Scientist: The target is a tetratricopeptide repeat domain protein from Bacteroidota, possibly a single domain of it. The site is a largely helical surface with exposed hydrophobic side chains bordered by charges.

The target sequence is: MRELQQRVEAFPEDPFWPHALGLELMSQERWEEAEAAFREALRRDPRHHPTHYQLGILYEKLGREAEAIAILREGMHLAEDARDLALLRDFRSKLVLYLGLDES

The starting nanobody is: QVQLVESGGGLVQPRGSLRLSCAASGFTEPPIGMSWYRQAPGKEREMVSTILIPDGYTNYSDSVKGRFTISRDNAKNTVYLHMNSLKPEDTAVYYCNAWNPRGNPWGQGTQVTVSS

The two are predicted to dock like this:
């Protein structure tokens, strides 16, 4: 069993470990498993901003535009609520650049 | 071949500070994460802190949260552990390791001793 999977089970309320597992699965191009891991991170903490961003990247890679837009807009709202200007800028740039939301 | 070299340990008074370094070489691809571990005499090795390389996200064990900071120098492939407010309980050999699917050997570690 991989160390990351063991950590996910050992710390069942911490979103960090399923987020880390999602990143590893992304690097191996295991897209469906990566999505499941990122979704588990959000189940543990729905406000876990790094996961929103990574899911946006994942959905863009898979051509799932509606889902990418939805998760990135949610992450942008969370960054705004937290007054995290740097993360807010990252979400806005991603929405403009990758998803063709360049009018207006 | 991946090599990890820890340095920066030493003897320090309580409430003192140290910075540990982990110099990494031999990676063909960046690892997903780099972790600091520690092992005190008679205890199991425990994870202290992790930094995820793709997004810079960090985690800390409860025992060090607020006192230790993990960071990375992108230019030098080096990870640091900034340890502040040191306690006798922090006495251990500190190791770094990368998350590599093929594995990589543990380094020699660096001893941190906090006098009482």
């Amino acid at each position: 069993m991989r160390e990351l999977q063991q950590r996910v089970e050992a710390f069942p309320e911490d979103p960090f470990w399923p987020h880390a597992l999602g990143l590893e699965l992304m690097s191996q191009e295991r897209w469906e498993e990566a999505e499941a891991a990122f979704r588990e991170a959000l189940r543990r903490d729905p406000r876990h901003h790094p996961t929103h961003y990574q899911l946006g990247i994942l959905y863009e890679k898979l051509g799932r535009e509606a889902e990418a837009i939805a998760i990135l807009r949610e992450g942008m709202h969370l960054a705004e609520d937290a007054r995290d200007l740097a993360l807010l800028r990252d979400f806005r740039s991603k929405l403009v650049l990758y998803l063709g939301l360049d009018e207006s | 071949q991946v090599q990890l070299v820890e340095s920066g340990g030493g003897l320090v008074q309580p409430r003192g500070s140290l910075r540990l370094s982990c110099a990494a070489s031999g990676f063909t691809e960046p690892p997903i994460g780099m972790s600091w571990y520690r092992q005190a005499p008679g205890k199991e090795r425990e994870m202290v802190s992790t930094i995820l390389i793709p997004d810079g996200y960090t985690n800390y064990s409860d025992s060090v949260k607020g006192r230790f900071t993990i960071s990375r120098d992108n230019a030098k492939n080096t990870v640091y552990l900034h340890m502040n407010s040191l306690k006798p309980e922090d006495t251990a050999v500190y190791y770094c390791n990368a998350w590599n699917p093929r594995g990589n050997p543990w380094g020699q570690g660096t001893q941190v001793t906090v006098s009482s």

Numbering runs sequentially along each chain, without an antibody scheme. How does the nanobody sit?

Colleague: All structures and binding outcomes here are computed predictions, with nothing measured in an assay. The binder's CDR2 covers the target's Phe16, Ala20 and Leu23 and reaches His19, His48 and Pro50. Its CDR3 residue Trp99 lies against the target's Leu4, Trp17 and Ala20. Its framework Tyr37 hydrogen-bonds to the target's Glu3, and Met47 touches the target's Arg7 and Trp17.

Scientist: Taking that as the reference, does the CDR2 variant D55Q/Y57H/N59F show enhanced affinity?

Colleague: No, predicted affinity is greatly diminished. In the reference, Asp55 hydrogen-bonds to the target's His19, Tyr57 to its His48, and Asn59 touches its Phe16. The variant cannot be placed reliably, and no single swap can be blamed.

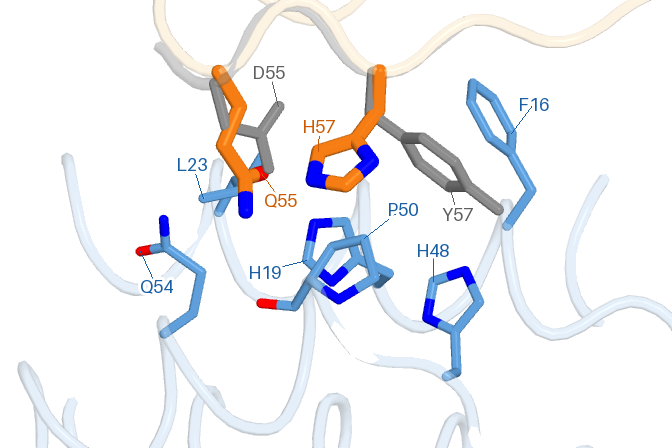
Y57H and D55Q laid onto the reference pose near the target's Phe16, His19 and His48, with old side chains gray, new ones orange and target residues blue. Only one of the repeated predictions is pictured each time, with dashes for its possible hydrogen bonds; the text goes by what most predictions agree on, which may be fewer bonds.

Scientist: Is L52F/D55E/T58I, also in CDR2, stronger or weaker?

Colleague: Much weaker in prediction, with no dependable pose. Leu52 normally nestles against the target's Phe16, Ala20 and Leu23, while Thr58 only grazes Phe16. A bulkier 52 or a longer acid facing the target's His19 might spoil the fit.

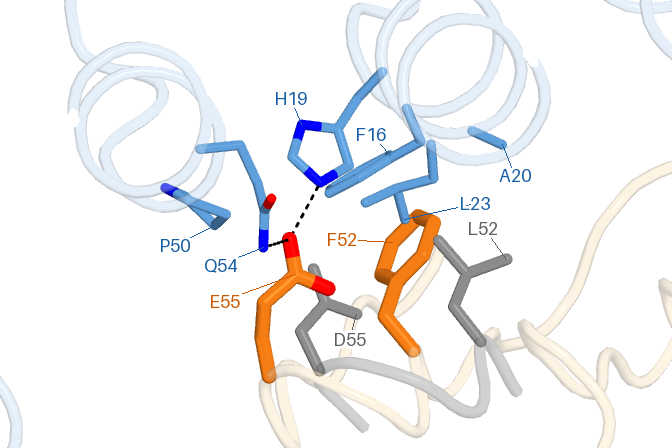
L52F and D55E near the target's Phe16, His19, Ala20 and Leu23.

Scientist: Your verdict on L52I/N59V/W99M?

Colleague: Strongly detrimental, as modelled, and again the placement is uncertain. The new side chains are all hydrophobic, but they reshape the contacts with the target's Phe16 and Trp17 together. Hydrophobicity alone seems insufficient.

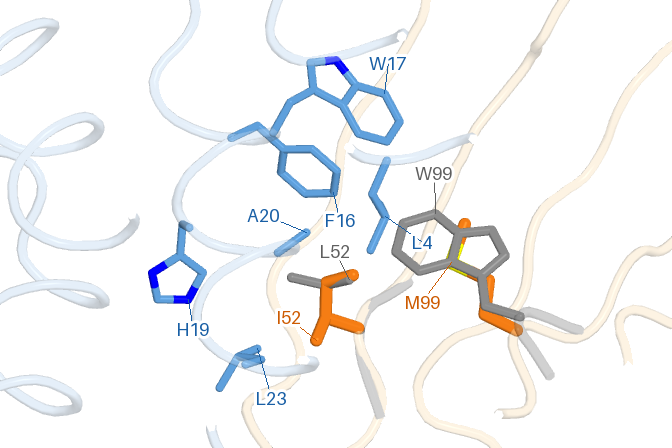
W99M and L52I laid onto the reference pose by the target's Leu4, Phe16, Trp17 and Leu23.

Scientist: Would L52Y alone make the binder better?

Colleague: Probably not; it looks far worse. This one swap leaves no credible pose. I infer that the patch formed by the target's Phe16, Ala20 and Leu23 suits leucine's shape and poorly accommodates a large ring with a hydroxyl.

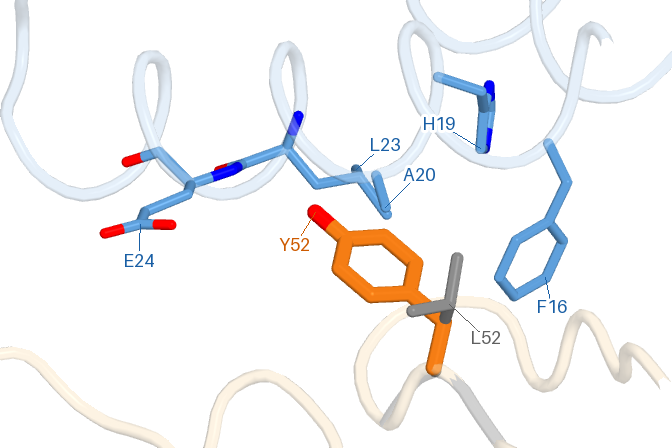
L52Y laid onto the reference pose by the target's Phe16, Ala20 and Leu23.

Scientist: Does N104E, in CDR3, enhance affinity?

Colleague: Yes, predicted affinity is greatly enhanced, and this becomes the reference. Asn104 has no stable contact, whereas Glu104 touches the target's Glu3, a like charge, which hardly explains a gain. Changes elsewhere may matter: the binder's Thr50 reaches the target's Trp17, Trp99 hydrogen-bonds to its Glu24, and Pro101 meets its Gln28, although Met47 leaves its Arg7.

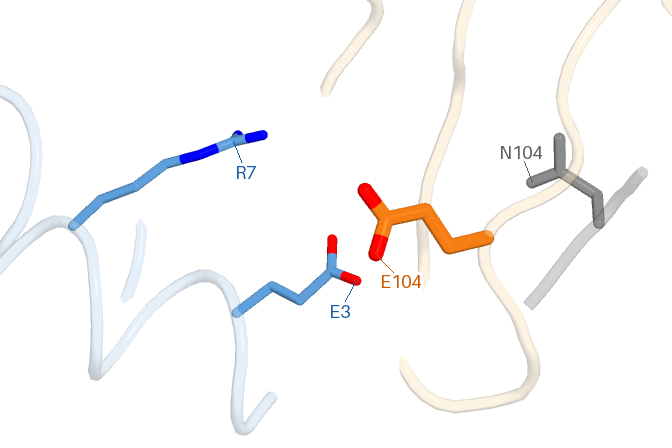
N104E near the target's Glu3 and Arg7, with the old binder laid onto the new pose.

Scientist: Is Y57L/W99L stronger or weaker than that?

Colleague: Stronger, by prediction, so both swaps carry forward. In the N104E design, Tyr57 rests only on the target's Pro50, while Leu57 also reaches Phe16 and His19. Leu99 gives up tryptophan's hydrogen bond to the target's Glu24 but lies against both Leu4 and Trp17. The binder's Asn100 also engages the target's Met1. The smaller side chains may settle in more closely, though their contributions are not separated here.

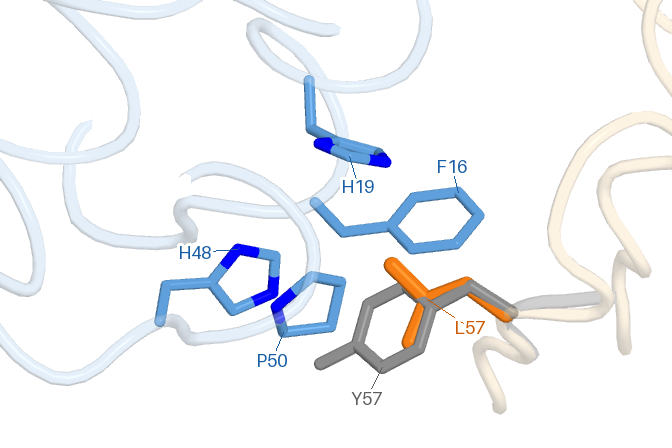
Y57L among the target's Phe16, His19, His48 and Pro50.

Scientist: What is the verdict on G33A/P101K?

Colleague: Neutral in the predictions, so the reference stays. Position 33, in CDR1, makes no lasting contact either way. Pro101 skims the target's Glu3, and Lys101 only brushes its Glu24, without a salt bridge. The binder's Met47 loses the target's Arg7 and Trp17, perhaps offset by small gains nearby.

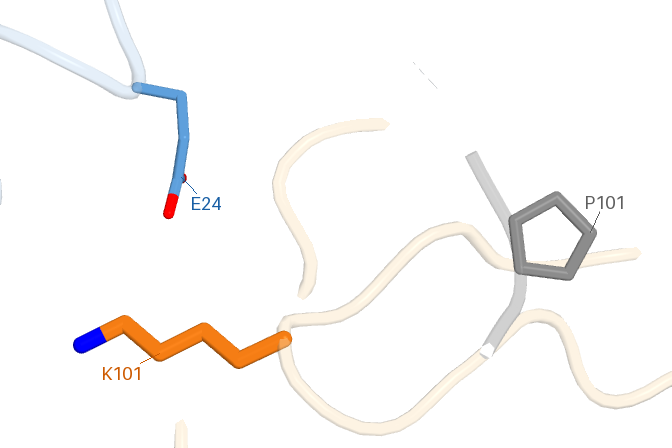
P101K near the target's Glu24, with the old binder laid onto the new pose.

Scientist: Would T28V/P31I improve it?

Colleague: Probably not; it looks unchanged. Neither CDR1 position holds a contact before or after, so the added hydrophobic surface has no apparent partner.

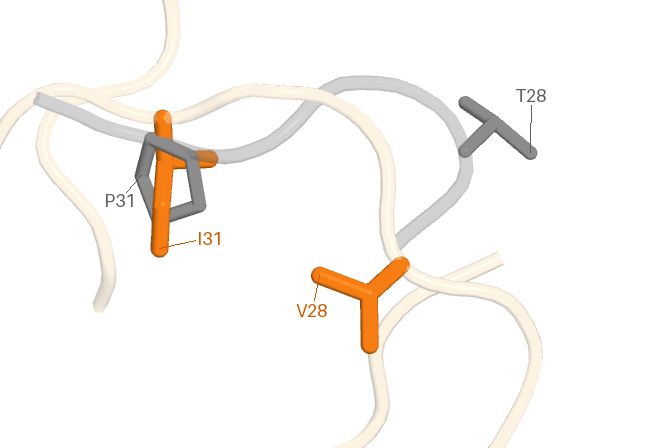
T28V and P31I, with no target residue close enough to be drawn.

Scientist: Does L52N/N100Y show enhanced affinity?

Colleague: No, computed affinity drops sharply, and the pose becomes unreliable. Asn52 offers a polar amide to leucine's hydrophobic patch. Tyr100 replaces an asparagine that hydrogen-bonds to the backbone of the target's Met1 and touches Leu4. Either could be costly.

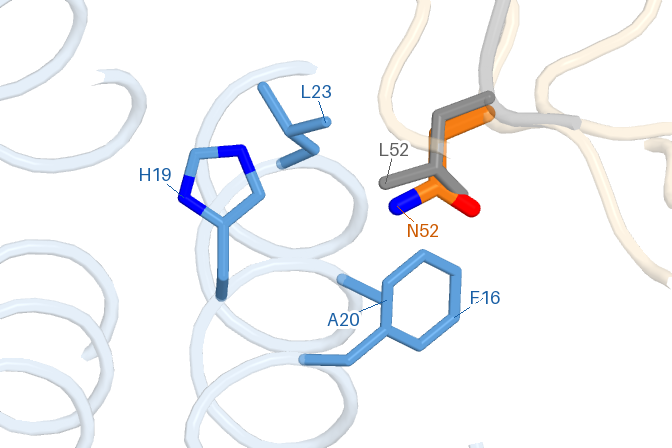
L52N laid onto the reference pose by the target's Phe16, Ala20 and Leu23.

Scientist: Is I32V/L52F stronger or weaker?

Colleague: Far weaker, as predicted, and it docks differently. Ile32, in CDR1, touches the target's Glu24, but Val32 takes over Leu52's patch. Phe52 moves to the target's Leu4, Trp17, Ala20 and Glu24. That suggests the ring fits its original spot poorly, though the valine may contribute.

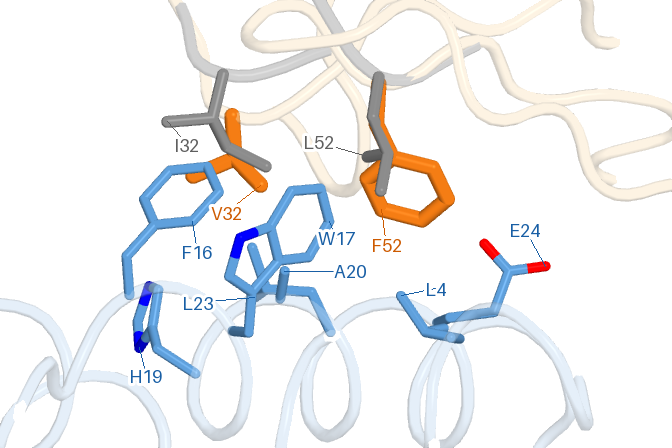
L52F and I32V near the target's Phe16, Trp17, Ala20 and Leu23, with the old binder laid onto the new pose.

Scientist: And the verdict on D55S/L99W?

Colleague: Heavily detrimental in the model. Ser55 loses aspartate's hydrogen bond to the target's His19. Trp99 keeps the target's Trp17 but trades Leu4 for Glu3 and Arg7, and the pose shifts. A new salt bridge from the binder's Glu104 to the target's Arg7 does not make up the difference.

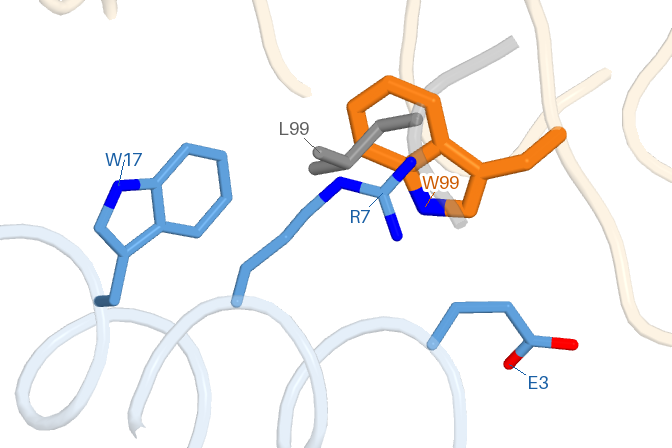
L99W by the target's Glu3, Arg7 and Trp17, with the old binder laid onto the new pose.

Scientist: Would P101K/R102D/G103S, in CDR3, make it better?

Colleague: Probably, yes, and it becomes the reference. Arg102's salt bridge with the target's Glu24 gives way to one between Asp102 and the target's Arg2, despite the like charge of nearby Glu3. The binder's Asn100 adds hydrogen bonds involving the target's Glu3 and Leu4. Lys101 only grazes the target and Ser103 makes no firm contact. The loop seems to grip the target's N-terminus better, but the credit is shared.

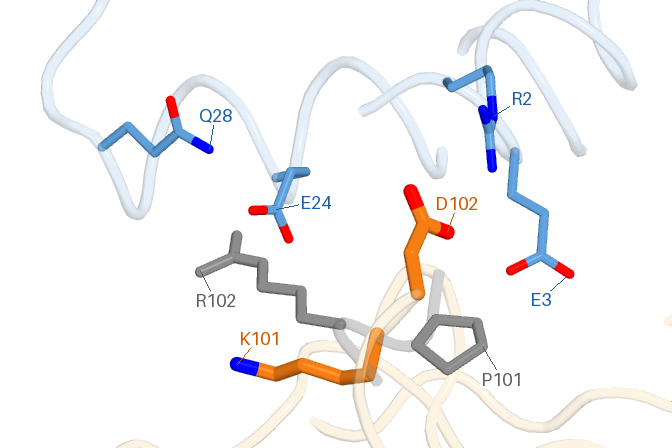
R102D and P101K near the target's Arg2, Glu3, Glu24 and Gln28.

Scientist: Does T50L/L52F/N100Y enhance affinity over that?

Colleague: No, expected affinity is much diminished, with no trustworthy placement. Thr50 and Leu52 both lie against the target's Phe16, so enlarging them may crowd it. Tyr100 also removes the amide that bonds to the target's N-terminal backbone.

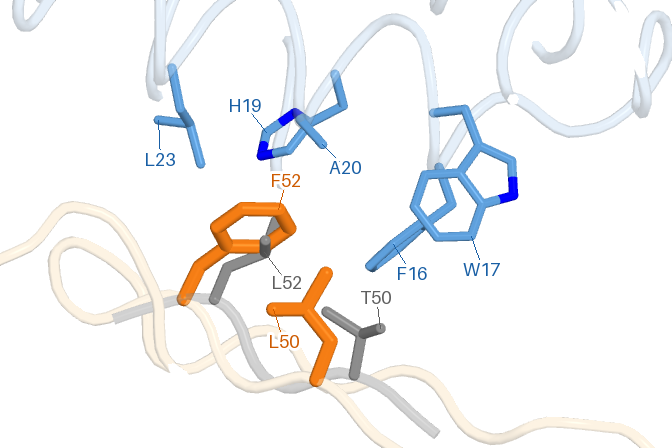
L52F and T50L near the target's Phe16, Trp17, Ala20 and Leu23.

Scientist: Is L57Y alone stronger or weaker?

Colleague: Much weaker, the prediction says. Tyrosine keeps the target's Phe16 and Pro50 but loses His19. The framework contacts also move: the binder's Tyr37 switches from the target's Glu3 to Arg7, and Met47 loses Arg7 and Trp17. This isolates a preference for leucine at 57, plausibly because it fits where a flat ring cannot.

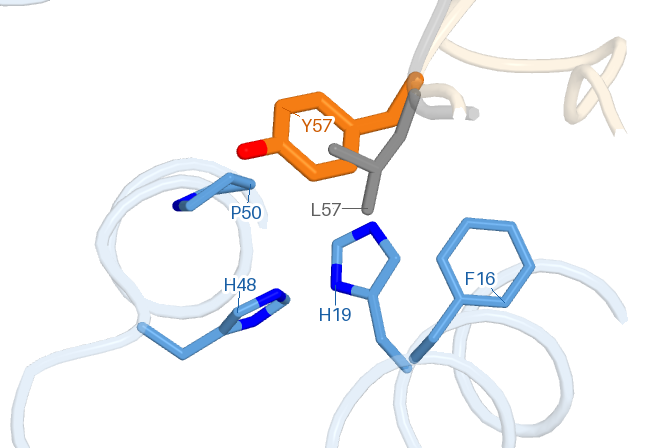
L57Y among the target's Phe16, His19, His48 and Pro50.

Scientist: Verdict on N59V?

Colleague: Detrimental, as computed. Valine still touches the target's Phe16 but cannot make asparagine's hydrogen bond to its Asp14, the likely cost. The same framework rearrangement appears.

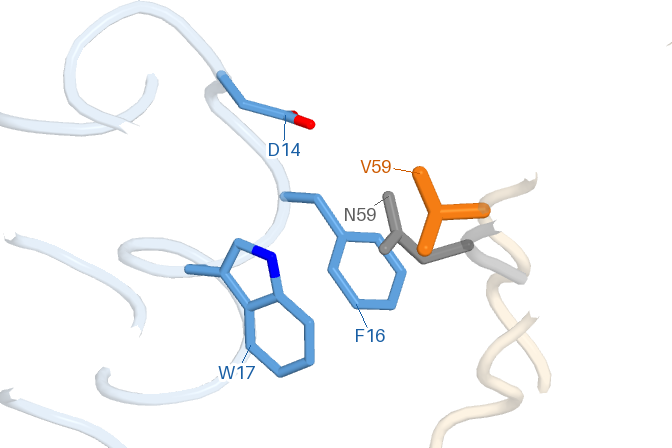
N59V near the target's Asp14, Phe16 and Trp17.

Scientist: Would T50Y help?

Colleague: Probably not; it looks far worse. Tyrosine adds the target's Trp17 to threonine's contact with Phe16, yet the binder's Tyr37 and Met47 again lose their usual partners. The ring may be too bulky to let the surfaces seat properly.

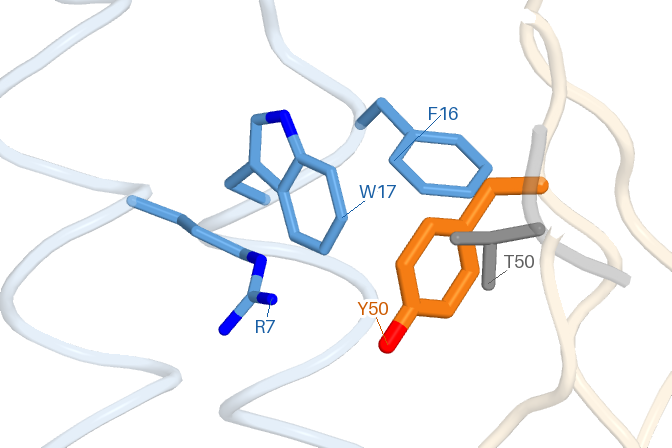
T50Y near the target's Arg7, Phe16 and Trp17.

Scientist: Does L57F show enhanced affinity?

Colleague: No, it is predicted to fall steeply. Phenylalanine keeps only the target's Pro50, losing Phe16 and His19. Since tyrosine fares badly too, the problem is probably the ring rather than the hydroxyl.

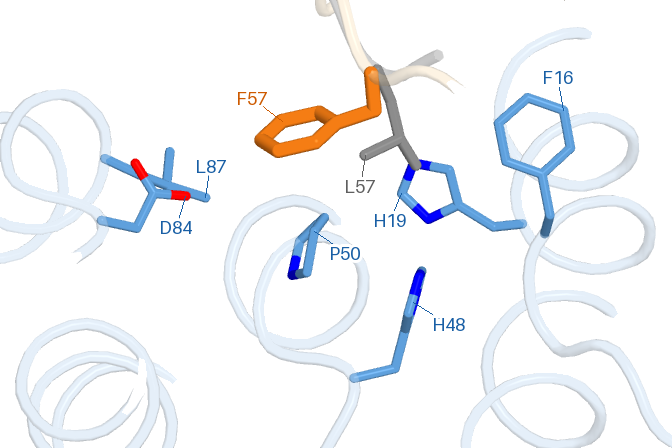
L57F near the target's Phe16, His19, His48 and Pro50.

Scientist: Is L99Y/N100S stronger or weaker?

Colleague: Weaker, in the model. Tyr99 keeps the target's Leu4, touches Glu3 and hydrogen-bonds to Arg7, but leaves Trp17. Ser100 retains none of asparagine's hold on the N-terminus. Either loss could account for the decline.

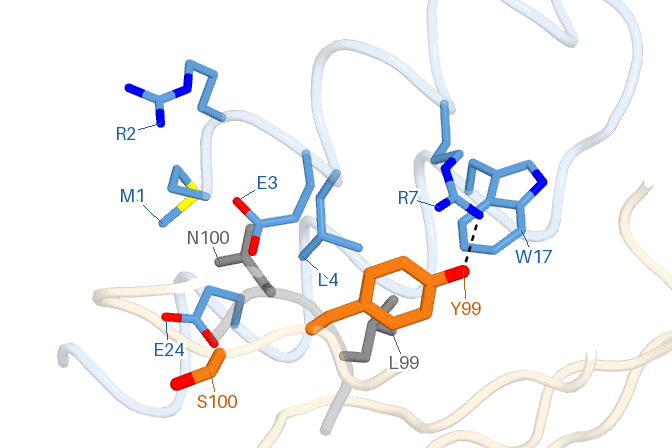
L99Y and N100S near the target's Met1, Glu3, Leu4, Arg7 and Trp17.

Scientist: Which design comes out best overall?

Colleague: The one carrying Y57L/W99L/P101K/R102D/G103S/N104E. It has a confidently modelled interface and is predicted to bind far better than the start.

Its sequence is: QVQLVESGGGLVQPRGSLRLSCAASGFTEPPIGMSWYRQAPGKEREMVSTILIPDGLTNYSDSVKGRFTISRDNAKNTVYLHMNSLKPEDTAVYYCNALNKDSEPWGQGTQVTVSS

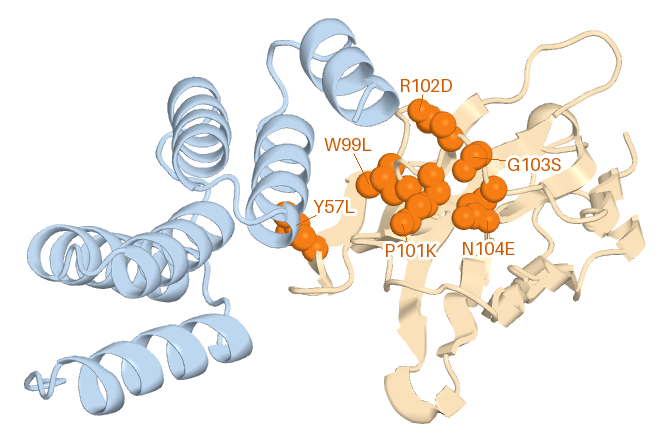
The whole final complex, with the target pale blue, the binder pale orange and side chains that differ from the start as orange spheres.

Scientist: So what does this target want from a binder?

Colleague: The predictions favor medium-sized aliphatic side chains on its hydrophobic surface: the binder's Leu52 against the target's Phe16, Ala20 and Leu23, Leu57 against Phe16, His19 and Pro50, and, less certainly, Leu99 against Leu4 and Trp17. Position 50 does better as a small threonine than with added bulk.

Around that core they favor well-placed polar groups. The binder's Asn59 bonds to the target's Asp14, Asp55 to His19 and Asn100 to the N-terminal backbone, while Asp102 pairs with Arg2, though only Asn59 is changed in isolation. Glu104 is favored without a clear contact to explain it, and framework Tyr37 and Met47 complete the interface.

The predictions argue against aromatic rings at 50, 52 and 57, and against giving up those polar contacts. Every variant that replaces Leu52 fares far worse, and extra hydrophobicity at CDR1 positions away from the target brings no predicted gain.